# Edits to a minibinder against Clostridium botulinum dUTP diphosphatase

Target, dUTP diphosphatase from Clostridium botulinum: MKFTEMFDMQKKLDERIEVKHENSINFNDKIVATLVELSEFSNEVRWFKKWSNKSASPKEVILEEGVDILHFLLSLGNDIAAKGNDEGVKLFDYTSCNCGDDLSNIYIYFVGEIIELFYKYNKFDSFVMNVQYYTVMSIYLHLMKSIGFNEKDIETAYYKKNEINHKRQDNNY

Starting binder: KFTKEDIRQFAELAPRYLIPQPGTRYRPNFEIAPDGPTPEEEATLRRLLDKLYAEIDRVEAEQ

Co-folded model of the target and the binder:
């Protein structure tokens, strides 16, 4: 799956927010935000809540939370590209990982590889960072596929959410 | 140290032939697609992975 246009869309939104608030969310804050959104997504899917009879949330709600994860992943990728002076992550054709079908294992692996972005960002060159980011995105795609979302679902939902976020900036003078 | 050519080769070959799978701290793990690369493409991927792991090992030895 290629995210090239979505990376550029996310960059424009992030720049608009940064100018308006005279402050940018740094790389480490985006890592935290990614983990928070992953947890919110997981709360809607509910696979690990064995003590509850409550069903998973509607697919539309789960998809929206899944796009909130993607929002910060795209923002992180833009930071990695800028730091390395290398647009490589924006041009990759991402594929699903070989991560199995157990959602708890997928979640734990995803968290671990997201945290590896934090550990590597200031220690390694752009190639190591590009490989780490490729890994993270491959897990994201695997997770979304495991829940029943295809690439078109993700793309359509991202475009809708991005339009809503721009309108929020329009309405907040 | 990774060159611009190393980055370009990774960007071209990895999406086609590298399949990420669970690894360890700092050390990603990859499967190479069994019916994918030519011998030359596989040799390039293995060289890039060897450079990746050598760089990770070098940095880990520092802290």
């Amino acid at each position: 799956m290629k995210f090239t246009e979505m990376f550029d869309m996310q960059k424009k939104l992030d720049e608009r927010i940064e100018v308006k608030h005279e402050n940018s969310i740094n790389f480490n804050d985006k890592i935290v935000a990614t983990l928070v959104e992953l947890s919110e997504f997981s709360n809607e899917v509910r696979w690990f809540k064995k003590w509850s009879n409550k069903s998973a949330s509607p697919k539309e709600v789960i998809l929206e939370e899944g796009v909130d994860i993607l929002h910060f992943l795209l923002s992180l990728g833009n930071d990695i590209a800028a730091k390395g002076n290398d647009e490589g992550v924006k041009l990759f054709d991402y594929t699903s990982c070989n991560c199995g079908d157990d959602l708890s294992n997928i979640y734990i692996y995803f968290v671990g590889e997201i945290i590896e972005l934090f550990y590597k960002y200031n220690k390694f060159d752009s190639f190591v960072m590009n490989v780490q980011y490729y890994t993270v995105m491959s897990i994201y795609l695997h997770l979304m596929k495991s829940i029943g979302f295809n690439e078109k679902d993700i793309e359509t939902a991202y475009y809708k959410k991005n339009e809503i976020n721009h309108k929020r900036q329009d309405n907040n003078y | 140290k990774f060159t611009k050519e190393d980055i370009r080769q990774f960007a071209e070959l990895a999406p086609r032939y590298l399949i990420p799978q669970p690894g360890t701290r700092y050390r990603p793990n990859f499967e190479i697609a069994p019916d994918g690369p030519t011998p030359e493409e596989e040799a390039t991927l293995r060289r890039l992975l060897d450079k990746l792991y050598a760089e990770i090992d070098r940095v880990e030895a520092e802290q």

All structures and binding outcomes described here are computed rather than measured.

## P20V

Pro20, in the binder's first strand, rests against target Cys97, Tyr134 and Ser138 and shares a backbone hydrogen bond with Asn98. With P20V, predicted engagement with the target intensifies, and this variant becomes the parent. Valine keeps these contacts and adds target Thr135, while neighbouring binder Pro22 reaches target Cys99. A branched, nonpolar side chain may fit this patch better than the proline ring.

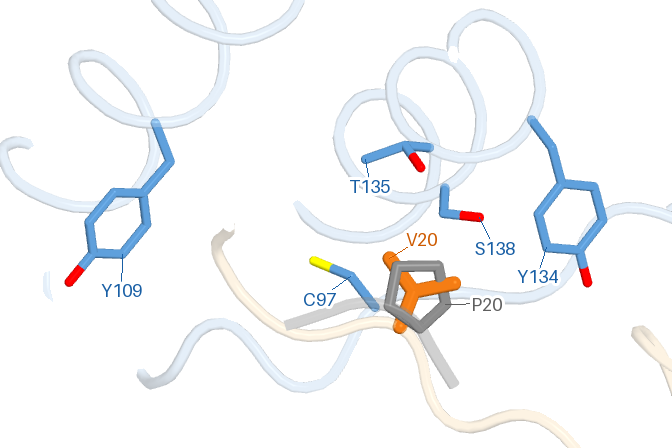
P20V near target Cys97, Tyr134 and Thr135, with the old side chain gray, the new one orange and target residues blue. Only one of the repeated predictions is pictured each time, with dashes for its possible hydrogen bonds; the text follows the consensus of the predictions, so the two can differ.

## Q21H and L48E

Binder Gln21 only grazes target Asn98, while Leu48, in the second helix, leans on target Phe127. Predicted binding moves upward, and both edits are carried forward. His21 settles against Asn98, Glu48 largely withdraws from Phe127, and binder Gln63 gains a hydrogen bond to target Lys123. The histidine ring may offer Asn98 a broader surface, but neither edit is tested alone.

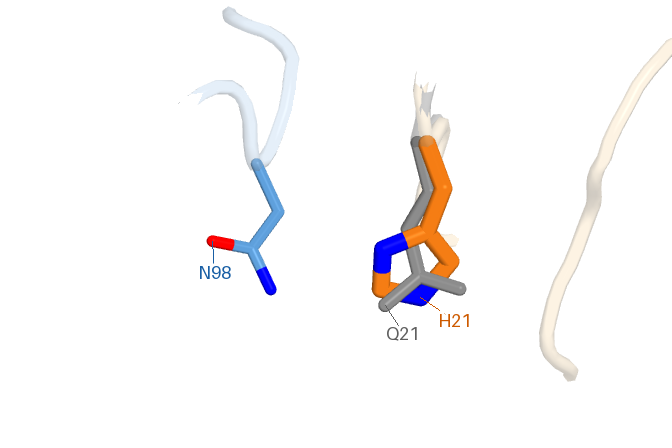
Q21H beside target Asn98.

## Q63A

Gln63, the binder's last residue, hydrogen-bonds to target Lys123. In the presence of Q63A, predicted binding is greatly diminished, and the parent is retained. No reliable bound arrangement emerges. Alanine's side chain cannot form the bond, though that seems a thin explanation for so large an effect.

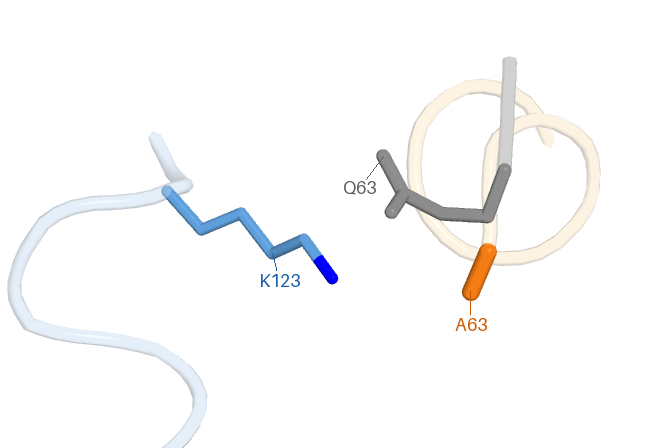
Q63A laid onto the parent's pose, beside target Lys123.

## L52V

Leu52, in the binder's second helix, contacts target Phe127, Val128 and Val131. The modelled interaction is essentially unaffected by L52V, and the parent stays. Valine loses Val128, which binder Glu55 now touches, so a smaller hydrophobic residue appears adequate. The bond from binder Gln63 to target Lys123 also disappears, suggesting that it is dispensable.

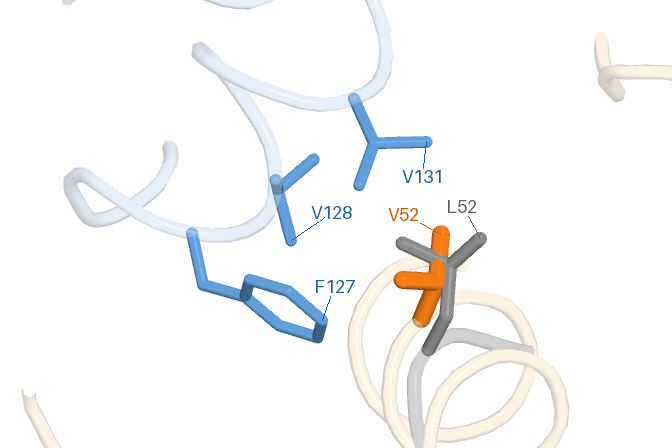
L52V with target Phe127, Val128 and Val131.

## F10L

Phe10, in the binder's first helix, lies among target Phe92, Phe127, Val131 and Tyr134. The F10L variant shows about the same predicted binding and is not adopted. Leucine retains only Phe92 and Phe127, so nonpolar contact with these rings may matter more than aromaticity in the binder.

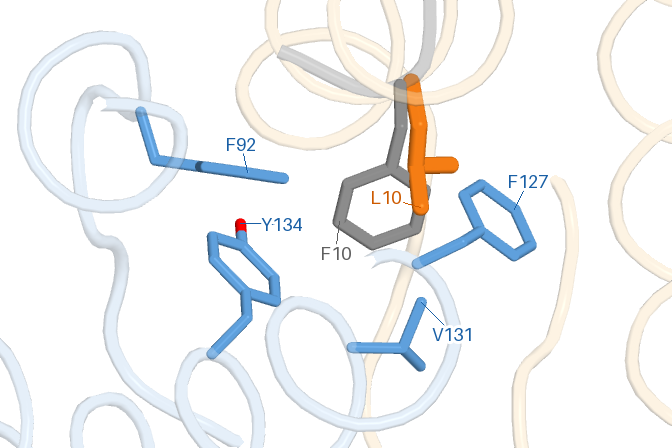
F10L among target Phe92, Phe127, Val131 and Tyr134.

## V20P, Y26G and D50A

Binder Val20 contacts target Cys97, Tyr134 and Ser138 and pairs with the Asn98 backbone. Loop residue Tyr26 bonds through its backbone to target Glu116 and Lys120, while Asp50, in the second helix, has no lasting target contact. Together, these edits are expected to improve binding, and all pass to the new parent.

Pro20 loses Tyr134, Gly26 keeps the Lys120 bond, and Ala50 stays clear of the target. Binder Pro28 gains target Val131, and binder Phe30 gains Tyr134. Glycine may let the loop settle differently, perhaps offsetting the return to proline, but the contributions cannot be separated.

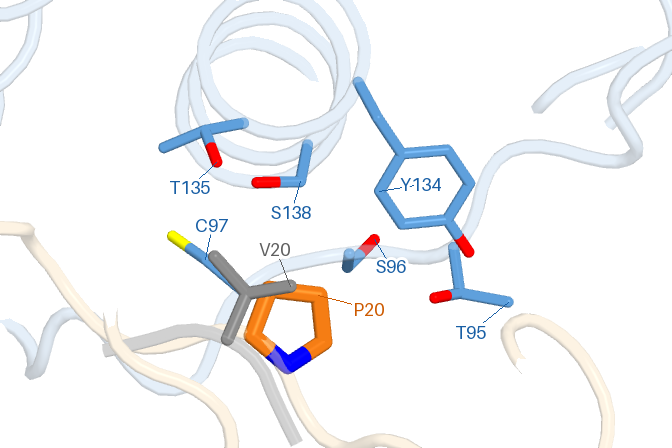
V20P near target Cys97, Tyr134 and Ser138.

## E48P

Binder Glu48 sits at the fringe of target Phe127. With E48P, predicted engagement fades, and the edit is dropped. Proline does contact Phe127, but binder Asp6 loses that ring and binder Ile7 loses target Phe92. Lacking a backbone NH, proline may distort the second helix and shift the first.

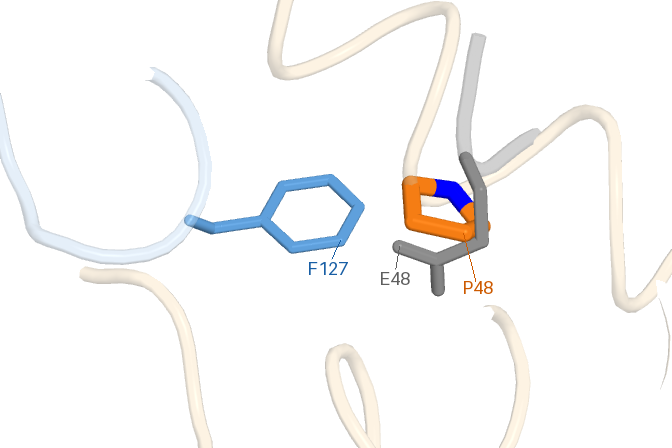
E48P beside target Phe127.

## F30D

Phe30, in the binder's second strand, covers target Val131 and Tyr134. Predicted binding turns sharply downward with F30D, so the parent stands. The variant has no dependable docked structure, probably because a small, charged carboxylate is a poor substitute for a ring on this hydrophobic surface.

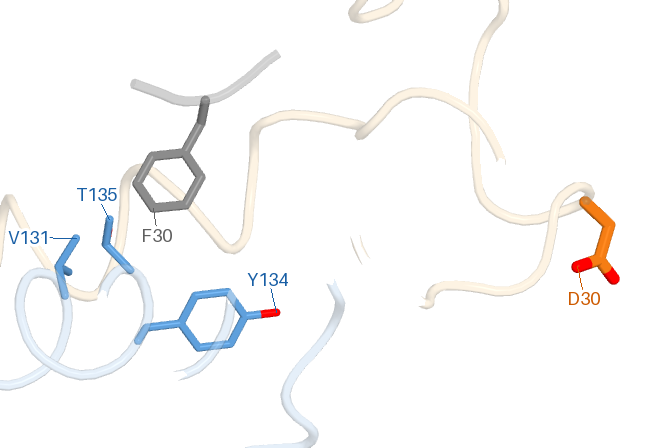
F30D laid onto the parent's pose, near target Val131 and Tyr134.

## I7R, F10L and P22L

In the binder's first helix, Ile7 touches target Asp86, Phe92 and Phe127, and Phe10 touches Phe92, Phe127, Val131 and Tyr134. Loop residue Pro22 meets target Cys99 and Tyr109. With these edits, modelled binding appears severely diminished, and none is kept. The binder cannot be placed with confidence. F10L alone is tolerated in an earlier parent, so suspicion falls on arginine's charge among aromatic rings or on the loss of proline's rigidity.

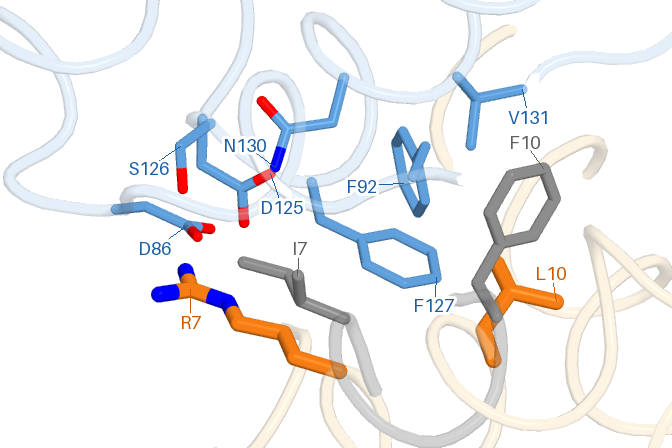
I7R and F10L near target Asp86, Phe92, Phe127 and Val131.

## F2K and P20L

Phe2, at the start of the binder's first helix, contacts target Asp125 and Phe127. Binder Pro20 contacts target Cys97 and Ser138 and pairs with Asn98. The predicted interaction benefits, and this variant becomes the parent.

Lys2 makes no persistent contact, but binder Thr3 now meets target Ser126 and Phe127, and binder Ile7 reaches target Gly88. Leu20 keeps Cys97 and the backbone pairing while exchanging Ser138 for target Thr135. This echoes P20V and suggests a preference for a branched aliphatic residue, although the rearranged helix contacts may also contribute.

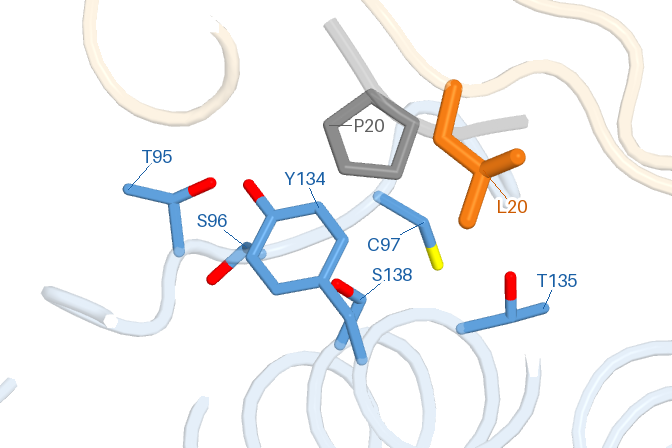
P20L near target Cys97, Thr135 and Ser138.

## G26R

The backbone of binder Gly26 hydrogen-bonds to target Glu113 and Lys120. The G26R variant shows reduced predicted binding and is set aside. Arg26 keeps the Lys120 bond and forms a salt bridge with target Glu116, but the Glu113 bond is gone and binder Arg25 loses Glu116 and target Gly112. The new arginine seems to displace an existing salt bridge rather than add one.

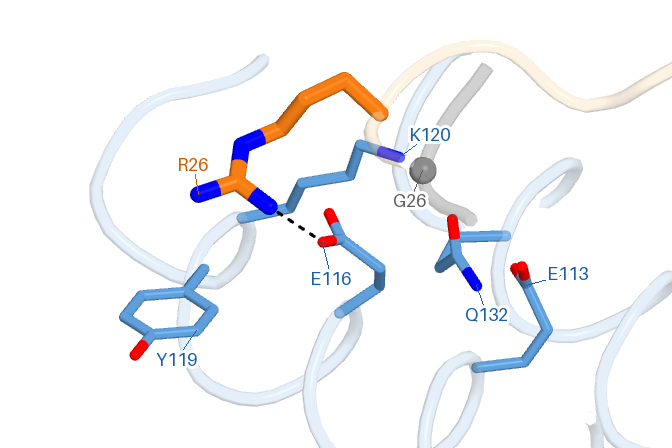
G26R near target Glu113, Glu116 and Lys120.

## F10Y and P28K

Binder Phe10 contacts target Phe92, Phe127 and Val131, while loop residue Pro28 brushes target Val131 and Thr135. These edits are expected to compromise binding severely, and the parent remains. Tyr10 keeps the same partners, whereas Lys28 has none and binder Gly26 loses its bonds to target Glu113 and Lys120. Binder Glu55 also approaches the like-charged target Asp125. Removing proline may loosen the loop, though a cost from burying tyrosine's hydroxyl cannot be excluded.

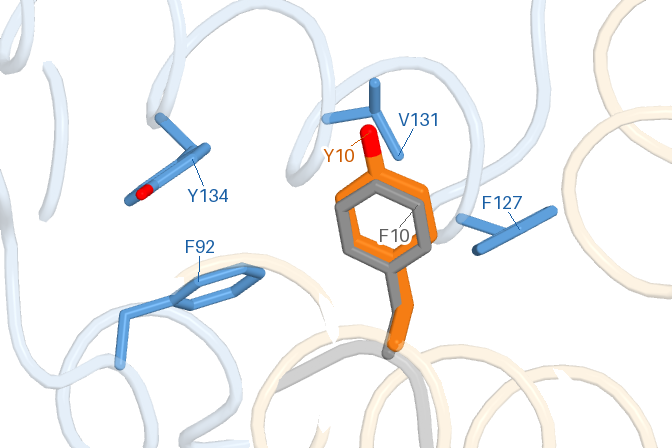
F10Y among target Phe92, Phe127 and Val131.

## K4S, I7W and F30I

Lys4, in the binder's first helix, hydrogen-bonds to the backbone of target Asn85 and contacts Asp86. Binder Ile7 fits against target Gly88, Ser126, Phe127 and Asn130, and Phe30 covers target Val131 and Tyr134. Predicted engagement fades steeply, and the edits are discarded.

Ser4 loses the hydrogen bond, and Ile30 scarcely reaches Val131. Trp7 trades Ser126 for target Phe92, which binder Phe10 loses. Tryptophan may crowd its neighbour while the shorter residues leave gaps, but no single cause is isolated.

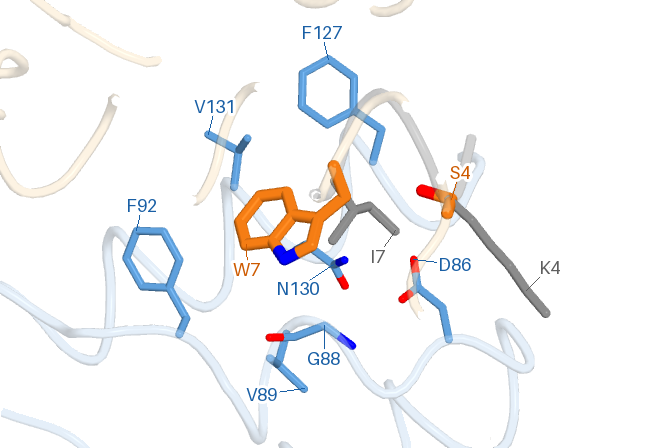
I7W and K4S near target Asp86, Gly88, Phe92 and Phe127.

## P15E

Pro15, in the binder's first helix, sits against target Asp93 and Tyr134. Predicted binding drops sharply with P15E, leaving the parent in place. No convincing complex is obtained. Glutamate may be repelled by Asp93, and proline's constraint on the backbone may also be missed.

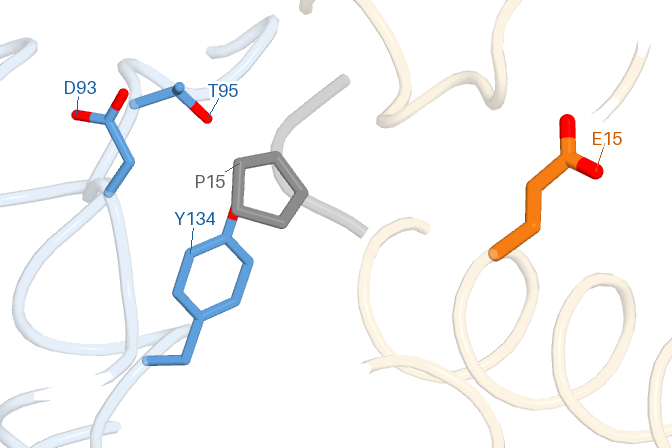
P15E laid onto the parent's pose, near target Asp93 and Tyr134.

## P15V and R25K

Binder Pro15 contacts target Asp93 and Tyr134, while loop residue Arg25 lies against target Gly112 and forms a salt bridge with Glu116. With both edits, modelled binding is greatly diminished, and neither is retained. The binder's position is again unresolved. Valine is uncharged, so proline's shape may be what counts at position 15. Alternatively, lysine may preserve arginine's charge without its reach and hydrogen-bonding geometry.

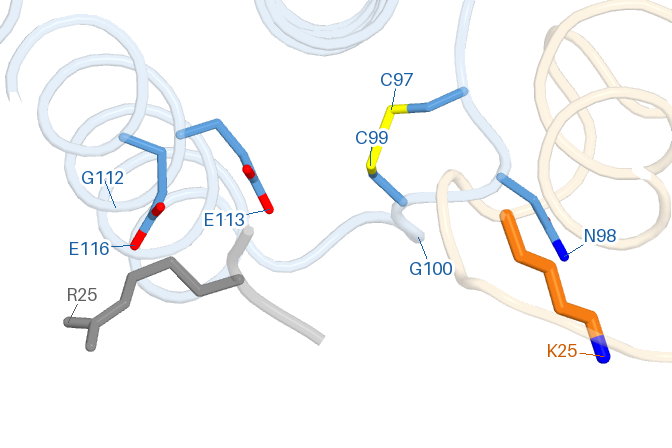
R25K laid onto the parent's pose, near target Gly112 and Glu116.

## L20P and E55Y

Binder Leu20 contacts target Cys97 and Thr135 and pairs with Asn98. Glu55, in the second helix, touches target Phe124 and Val128. The predicted interaction suffers heavily, and the parent is kept. Pro20 exchanges Thr135 for target Tyr134 and Ser138, binder His21 loses its hydrogen bond to Asn98, and Tyr55 finds no new partners. The result fits a preference for branched residues at position 20, but the bulky tyrosine may share responsibility.

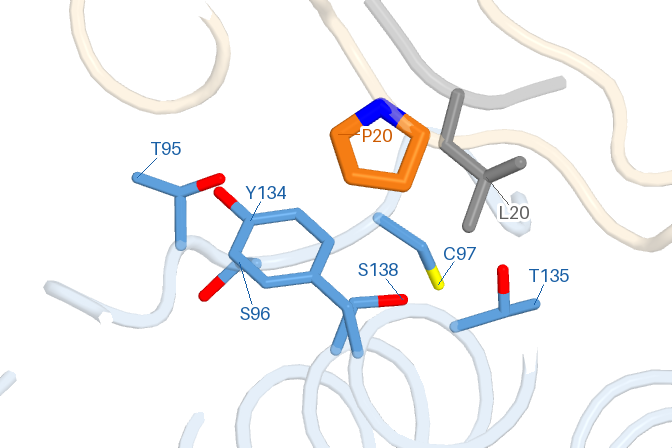
L20P near target Cys97, Tyr134, Thr135 and Ser138.

## I7V and P22L

Binder Ile7 contacts target Gly88, Ser126, Phe127 and Asn130, while Pro22 meets target Cys99 and Tyr109. The variant shows reduced predicted binding and is not taken forward. Val7 loses Gly88 and Ser126, whereas Leu22 keeps proline's partners. Valine may underfill its site, though a more flexible loop could also contribute.

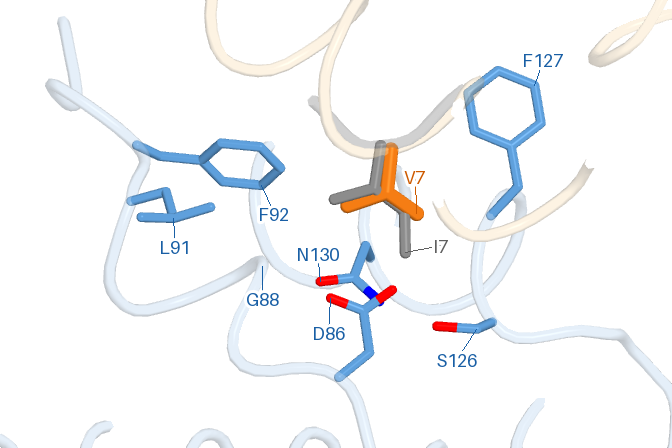
I7V near target Gly88, Ser126, Phe127 and Asn130.

## L52M and E55A

Binder Leu52 touches target Phe127, Val128 and Val131, and Glu55 touches target Phe124 and Val128. These edits are expected to leave binding largely untouched, and the parent stays. Met52 retains only Val131, and Ala55 only Phe124. As with L52V, this part of the second helix appears to tolerate reduced contact.

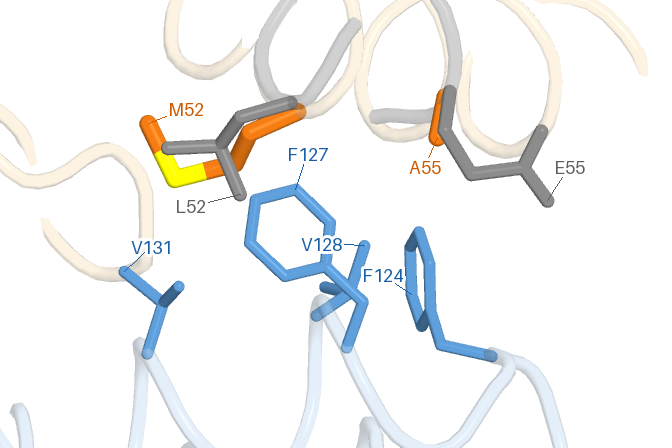
L52M and E55A with target Phe124, Phe127, Val128 and Val131.

## What the target wants from a binder

The best design carries F2K, P20L, Q21H, Y26G, L48E and D50A. Its predicted binding is far better than that of the starting binder, and its interface is modelled with confidence.

Final sequence: KKTKEDIRQFAELAPRYLILHPGTRGRPNFEIAPDGPTPEEEATLRRELAKLYAEIDRVEAEQ

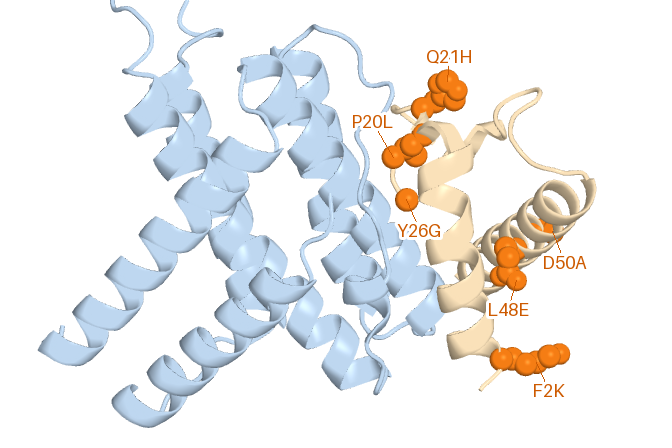
The final complex, with the target pale blue, the binder pale orange and side chains that differ from the start as orange spheres.

The predictions favor hydrophobic cover over target Phe92, Phe127, Val131 and Tyr134. On the binder, this means isoleucine at position 7, phenylalanine or perhaps leucine at 10, and phenylalanine at 30, with proline at 15 beside target Asp93. Along the binder's first strand, they favor leucine or valine at 20, paired with the backbone of target Asn98, followed by His21. In the binder loop, they favor Arg25 bridging to target Glu116 and a glycine at 26, with the prolines at 22 and 28 left intact. Several of these preferences rest on combined edits and remain tentative.

Binder position 52 accepts other nonpolar residues, and 55 appears to accept alanine. The predictions disfavor acidic residues at 15 and 30, a competing arginine at 26, proline within the helix at 48 and, for reasons the contacts leave unclear, alanine at 63.